The target is bacterial hemerythrin.

Target sequence: MKKIEWTPSLAVGIDSIDKQHQELFRRIGDLLDACNEGHGQEAISEVLRFLENYVADHFGNEEKLMEKYQYPDTMFHKGQHVAFIDKFTELKTKLEANGPSVPLVVGINIHVVKWLNDHILRVDRLLGRFLQEKGVS

Starting binder sequence: MTSKEFLEIAMFRTLDLLRKQLQGKSEEEREEIIEEAEEEFEENAFEYLDEGDAEDVIFAFREYLEEIREEFERMQ

Here is the predicted structure of the unmutated complex.
Amino acid sequence: MKKIEWTPSLAVGIDSIDKQHQELFRRIGDLLDACNEGHGQEAISEVLRFLENYVADHFGNEEKLMEKYQYPDTMFHKGQHVAFIDKFTELKTKLEANGPSVPLVVGINIHVVKWLNDHILRVDRLLGRFLQEKGVS
Amino acid sequence: MTSKEFLEIAMFRTLDLLRKQLQGKSEEEREEIIEEAEEEFEENAFEYLDEGDAEDVIFAFREYLEEIREEFERMQ
């Protein structure tokens, strides 16, 4: 079965961003595996907290680069980050309130992983191309 | 990856989750869990795919769910 993981085809060409994307996929995989394997709510909440913090740090890194280099599409890109954080917070709140249920885990598999893949391919690659033109590696 | 391919991966993750969560459950409990998963997955399929692709993925999912039902019936 094909696994959801970072591959070189997702590279955006900026070392710090590509490294963080690799770690995001790993942490999302850990969350999904903990949910699928029936780990206790405390263990799942710990994985979720680490993922949440890492997502915030990653978006912060991208936003700092956008500001530093005056990326023209900054407002659109930040809007995408806000939308994800809102959705992630909703899923986190439900998981913490009710624990992992089949409907919630199905939603995480579809909404979190698909969003990240689409964001990298459509939005982060444009940023990466822009930064490369500015000499960032 | 196309949206259809992504939903197919999510389908197999869902089936794996169901096999684990159905262990030790009564027939009534298993059916409740399966029905909840089916409803959620089908709603997402129609949200993310056009009608034809959604129907294809949902058909495959339902066939796998029937295999799971039969598997757990044989354990009784």

All structures and binding outcomes below are computed predictions, and none has been measured.

## Candidate 1

Binder residues D16 and K20, in helix 1, both graze target N36, and K20 also grazes target E37. What does D16Y+K20Q do?

Result: By the score, it is inferior to the starting design, which remains the current lead. No reliable binding arrangement is predicted, so contacts cannot show which substitution is responsible.

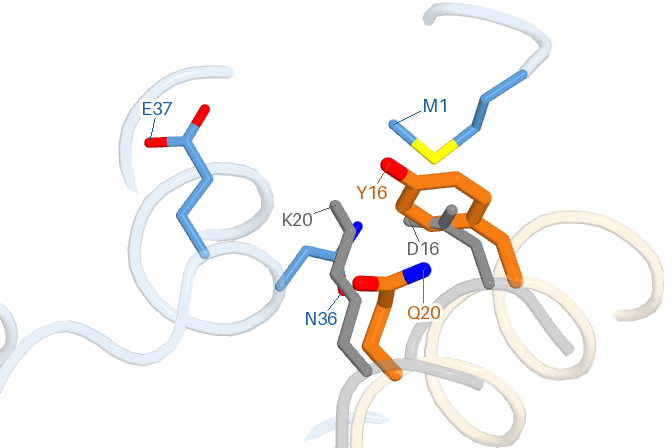
D16Y+K20Q is shown with old side chains in gray, new ones in orange, and target M1, N36 and E37 in blue. Only one of the repeated predictions is pictured each time, with dashes for its possible hydrogen bonds; some don't hold up in repeat predictions, and the text doesn't count them.

## Candidate 2

Binder F6, in helix 1, rests against target I4, V113 and K114. How does F6E fare?

Result: The candidate is inferior by the score, and its placement is uncertain. A carboxylate may be poorly suited to this partly nonpolar patch, despite the nearby lysine.

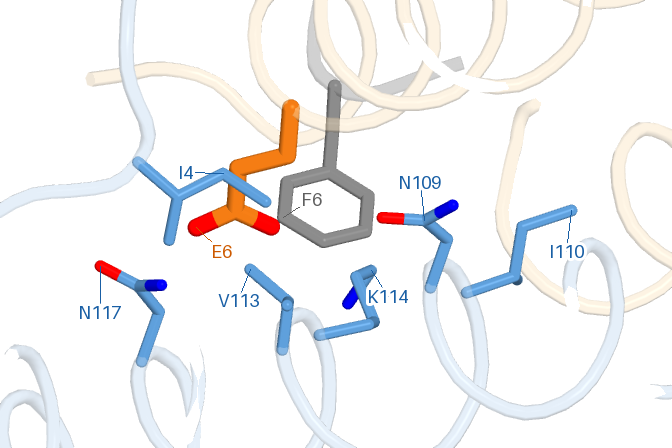
F6E is shown near target I4, V113, K114 and N117.

## Candidate 3

In helix 1, binder L18 contacts target V102, while K20 skims target N36 and E37. What follows from L18Q+K20M?

Result: It is far inferior by the score, with no dependable model of the complex. Putting a polar amide beside target V102 may be costly, but neither substitution is isolated.

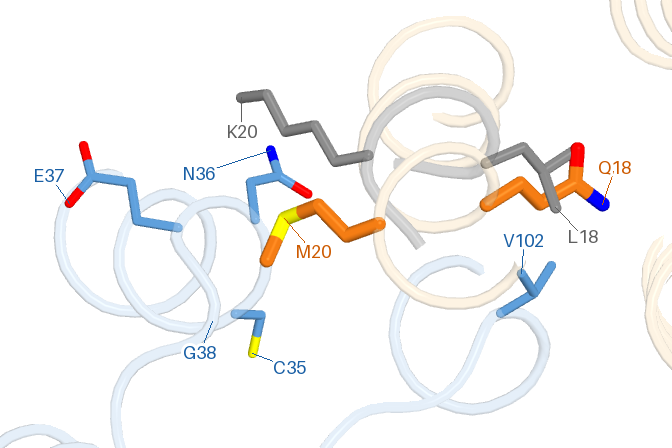
L18Q+K20M is shown near target N36, E37 and V102.

## Candidate 4

What if K20D reverses the charge of the binder lysine that lightly touches target N36 and E37?

Result: The score is essentially unchanged, and the current lead stays. Binder D20 grazes target N36, while binder R13 gains a hydrogen bond to target N109 and binder Q21 meets target V102. Position 20 seems to contribute little here.

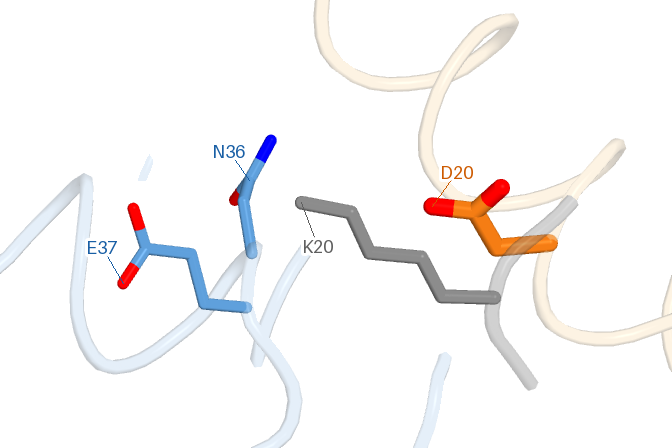
K20D is shown beside target N36 and E37.

## Candidate 5

Binder N44, in helix 2, lies against target I110 and hydrogen-bonds to target H111. What does N44H bring?

Result: Superior by the score, it becomes the current lead. H44 keeps both interactions and also packs against target H111, suggesting that the ring adds useful surface while preserving the hydrogen bond. Binder R13, D16 and Q21 gain contacts with target N109, M1 and V102, respectively.

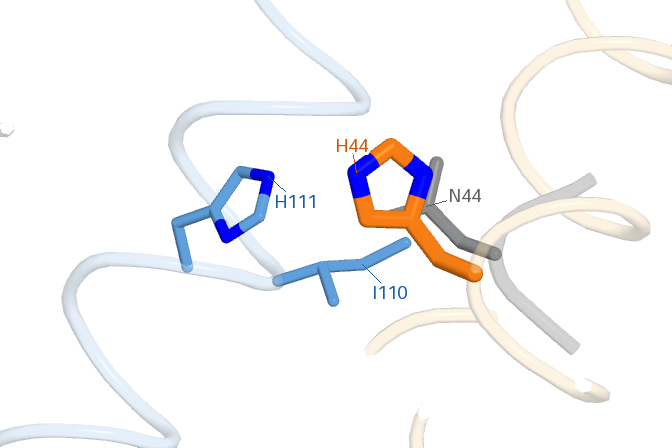
N44H is shown beside target I110 and H111.

## Candidate 6

The binder's terminal M1 makes a backbone hydrogen bond to target N117, and its L17, in helix 1, contacts target N36, V102 and V105. How does M1L+L17W compare?

Result: The pair is inferior by the score. Both positions keep their contacts, and W17 adds a hydrogen bond to the backbone of target C35. Binder R13, D16 and Q21 lose packing, however, so the bulky indole may displace its neighbors.

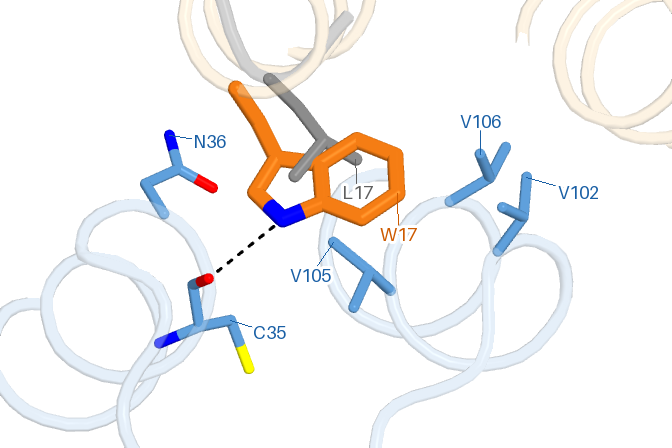
L17W is shown among target C35, N36, V102 and V105.

## Candidate 7

In helix 1, binder S3 brushes target K114, and binder Q21 rests on target V102. What happens with S3D+Q21W?

Result: This candidate is superior by the score, and both substitutions carry forward. D3 forms a salt bridge with target K114, though it sits near the like-charged target D118. W21 covers target G38, P100, S101, V102 and V105 and hydrogen-bonds to the backbone of target N36. The broad indole, the new charge pair or both could explain the gain.

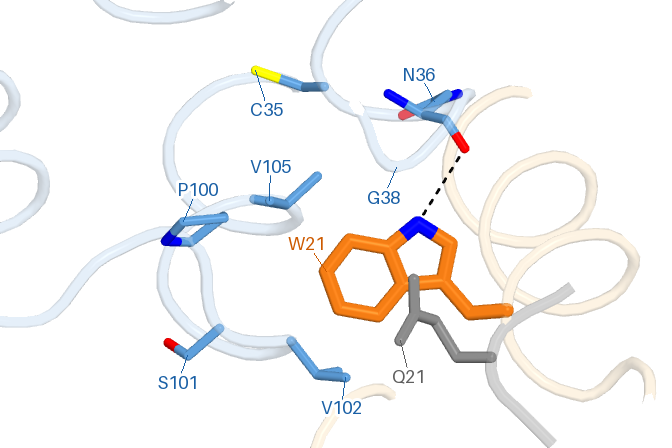
Q21W is shown among target N36, G38, P100, V102 and V105.

## Candidate 8

Binder F6 now contacts target V113, K114 and N117, while T14, further along helix 1, just reaches target V106. What is the effect of F6Q+T14V?

Result: By the score, it is far inferior. V14 settles against target V106, but Q6 retains only target N117. Binder M1 loses target N117, and binder F12 loses target M1, suggesting a looser hold at the start of helix 1.

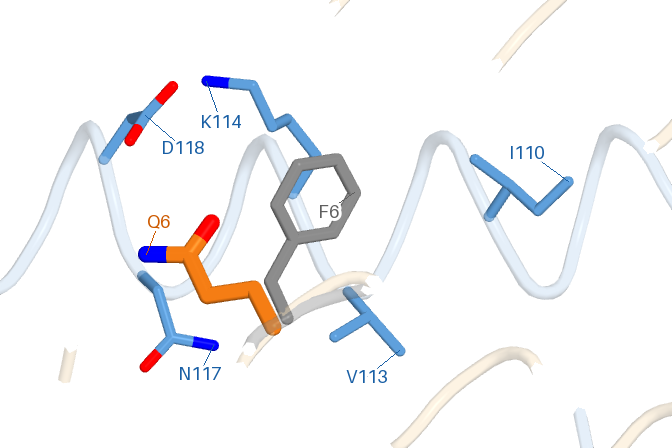
F6Q is shown near target V113, K114 and N117.

## Candidate 9

Binder L65, in helix 3, has no persistent target contact, whereas F6 meets target V113, K114 and N117. How does F6Q+L65V fare?

Result: It is about level by the score and is not kept. Q6 again touches only target N117, and binder K20 loses its salt bridge to target E37. The contacts do not explain why glutamine is tolerated in this pairing.

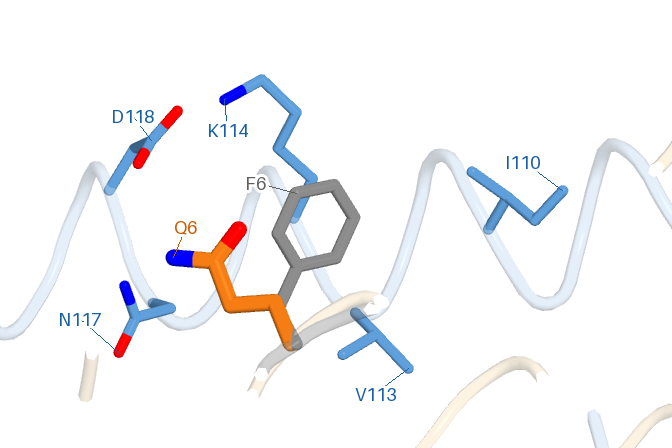
F6Q is shown with target I110, V113, K114, N117 and D118.

## Candidate 10

Binder R30, in helix 2, makes no lasting contact with the target. What does R30Q change?

Result: The score hardly moves, and the current lead stays. Q30 also lies off the interface, which probably explains why removing the charge matters little.

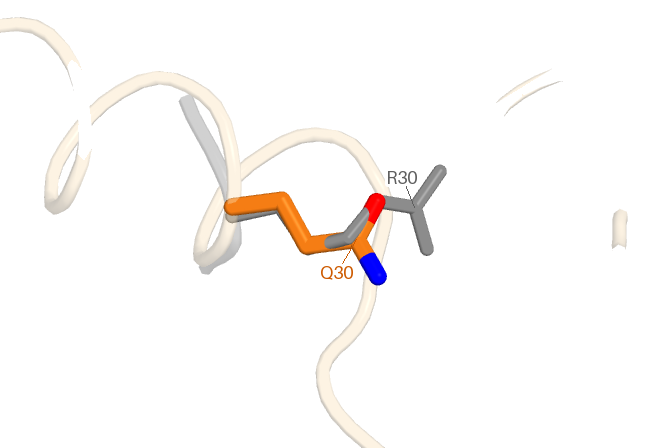
R30Q is shown with no target residue close enough to draw.

## Candidate 11

Binder K20 now packs and forms a salt bridge with target E37, while F6 contacts target V113, K114 and N117. What comes of F6Q+K20N?

Result: The candidate is far inferior by the score. Q6 touches target K114 and hydrogen-bonds to target D118, while N20 shifts to target N36. Binder M1 and I9 lose target N117 and I4, respectively. The new contacts apparently fail to replace the lost packing and salt bridge.

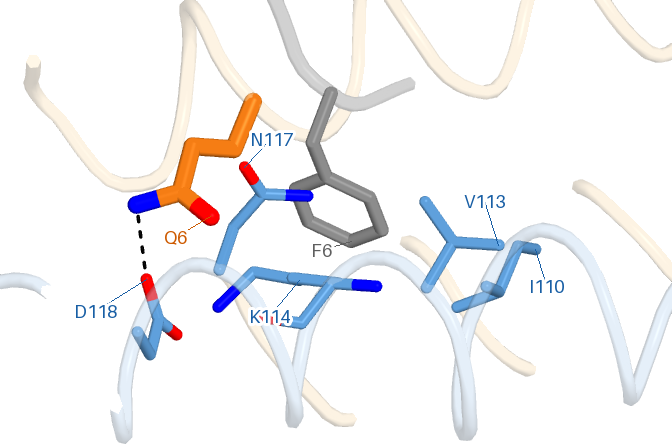
F6Q is shown near target V113, K114, N117 and D118.

## Candidate 12

Binder E40, in helix 2, lies over target P103 and V106, and F6 over target V113, K114 and N117. How does F6A+E40K compare?

Result: It is superior by the score and becomes the current lead. A6 touches only target N117, and K40 keeps target P103 and V106. Some interactions vanish, including binder H44's hydrogen bond to target H111, so the contacts do not explain the gain. Neither substitution can be credited alone.

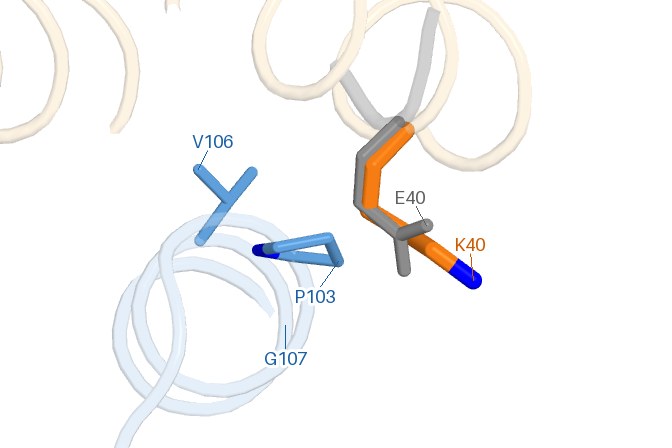
E40K is shown beside target P103, V106 and G107.

## Candidate 13

Binder A6 rests against target N117, while E27, in helix 2, has no stable target contact. What does A6Q+E27P do?

Result: Far inferior by the score, it has no reliable predicted placement. Proline could disturb the helix, or glutamine could fit poorly at position 6.

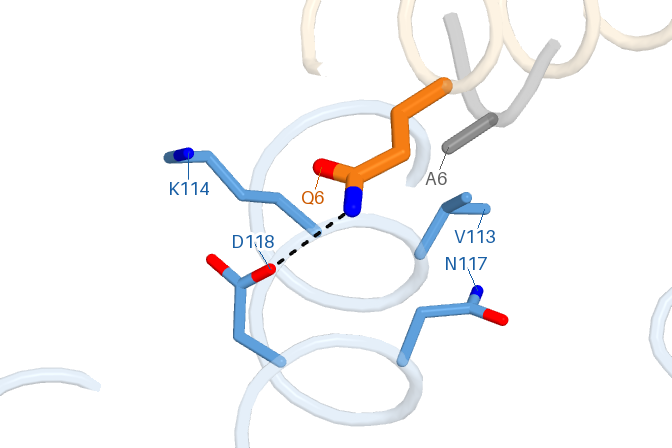
A6Q is shown near target V113, K114, N117 and D118.

## Candidate 14

What does A6Q do by itself, replacing the binder alanine that touches target N117?

Result: It too is far inferior by the score, and the complex is again uncertain. Glutamine alone is enough to cause a large loss in this design. Its polar side chain may be hard to accommodate, although candidate 9 suggests that the cost depends on the surrounding sequence.

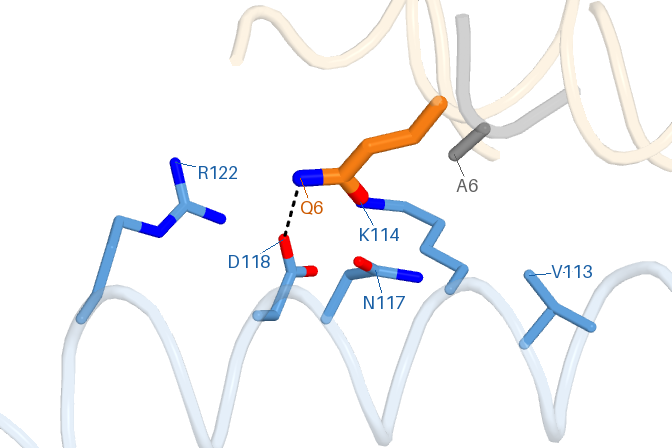
A6Q is shown near target K114, N117, D118 and R122.

## Candidate 15

Binder T14 grazes target V106, and Y48, in helix 2, leans on target K114. What follows from T14V+Y48W?

Result: The pair is superior by the score and carries forward. V14 packs against target V106, and W48 spans target I110, V113 and K114. Binder A10 also gains target V113, and binder W21 adds a hydrogen bond to the backbone of target C35. Fuller coverage of nonpolar surface probably helps, though each substitution's share is unknown.

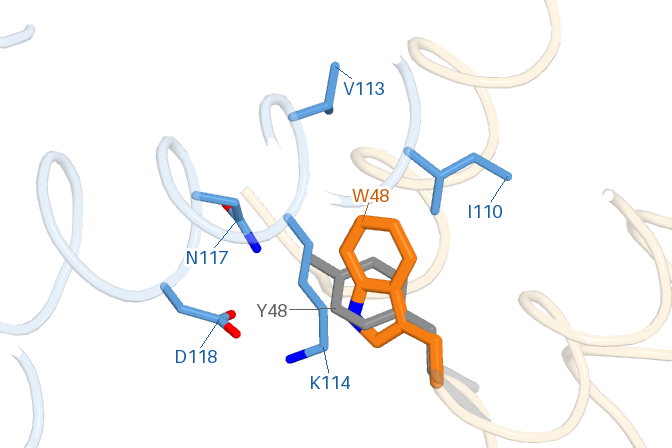
Y48W is shown beside target I110, V113 and K114.

## Candidate 16

Binder E36, in helix 2, sits against target V102. How does E36Y fare?

Result: By the score, it is far inferior, and no trustworthy binding arrangement emerges. This position may favor a charged, flexible side chain over a more hydrophobic one.

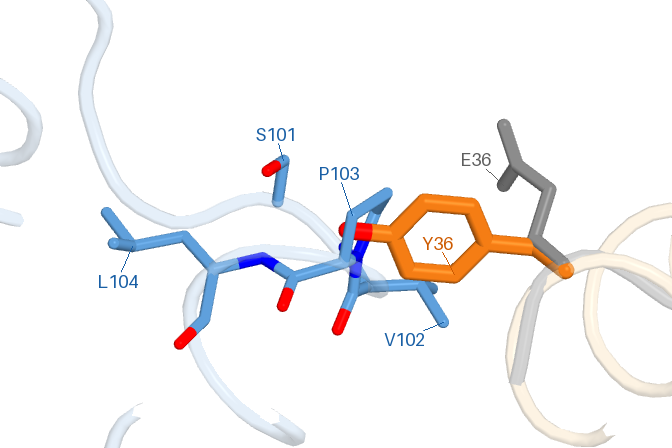
E36Y is overlaid on the earlier design's pose, near target S101, V102, P103 and L104.

## Candidate 17

Binder A6 contacts target N117, and binder H44 contacts target I110 and H111. What happens with A6K+H44Y?

Result: The candidate is far inferior by the score. Y44 adds target G107 and a hydrogen bond to target H111. K6 forms a salt bridge with target D118 but approaches the positive target K114. Binder D3 trades target N117 and R122 for K114, and binder M1 loses its backbone hydrogen bond to target R122. Repulsion and this rearrangement may outweigh the added contacts.

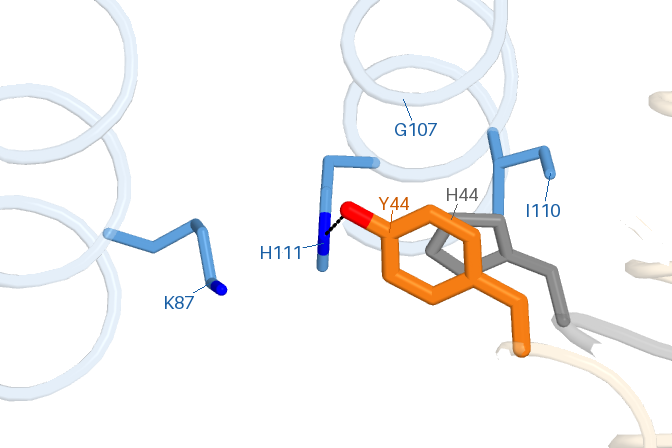
H44Y is shown near target G107, I110 and H111.

## Candidate 18

Binder T2, in the opening loop, brushes target N117 and R122, while binder E36 meets target V102. What is the effect of T2W+E36V?

Result: It is far inferior by the score, with no dependable placement on the target. The loss fits a preference for glutamate at position 36, but the bulky W2 could also be responsible.

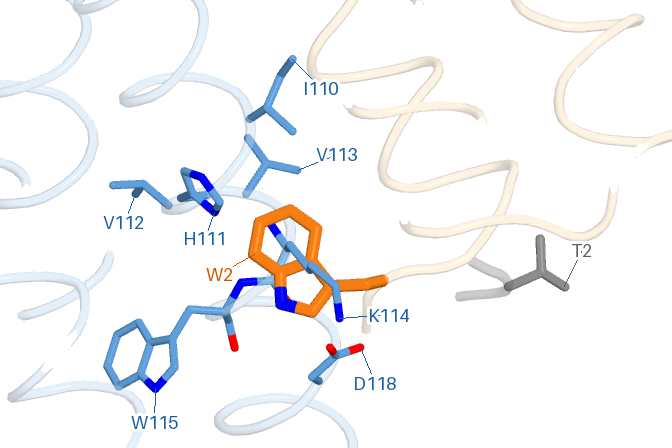
T2W is overlaid on the earlier design's pose, near target H111, K114, W115 and D118.

## What the predictions favor

The best design is candidate 15, which carries S3D+F6A+T14V+Q21W+E40K+N44H+Y48W. It is far superior to the start by the score, and its interface is predicted with confidence.

Final binder sequence: MTDKEALEIAMFRVLDLLRKWLQGKSEEEREEIIEEAEEKFEEHAFEWLDEGDAEDVIFAFREYLEEIREEFERMQ

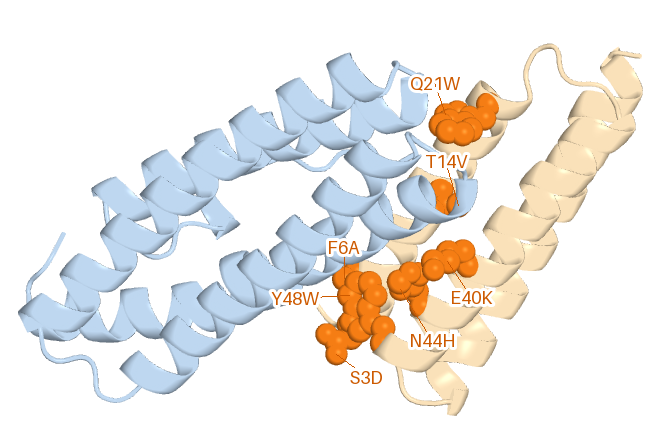
The final complex is shown with the target in pale blue, the binder in pale orange, and side chains that differ from the start as orange spheres.

The predictions favor two binder helices covering the target's nonpolar V102, V105, V106, I110 and V113. Binder I9, A10, V14, L17, I33 and F41 supply hydrophobic packing, flanked by broad tryptophans at 21 and 48. Binder K40 lies across target P103 and V106. Histidine at 44, against target I110 and H111, is the only retained substitution whose benefit is isolated.

Polar side chains secure the modelled rim. Binder D3, R13 and K20 form salt bridges with target R122, D33 and E37, respectively, and binder D16 hydrogen-bonds to target N36.

The predictions also favor keeping binder A6 small and retaining L17, L18 and E36, although the evidence for the leucines comes from paired substitutions. They argue against hydrophobic replacements at 36 and, in most settings tried, long polar or charged side chains at 6. Additions that gain local contacts while disrupting existing ones are disfavored too.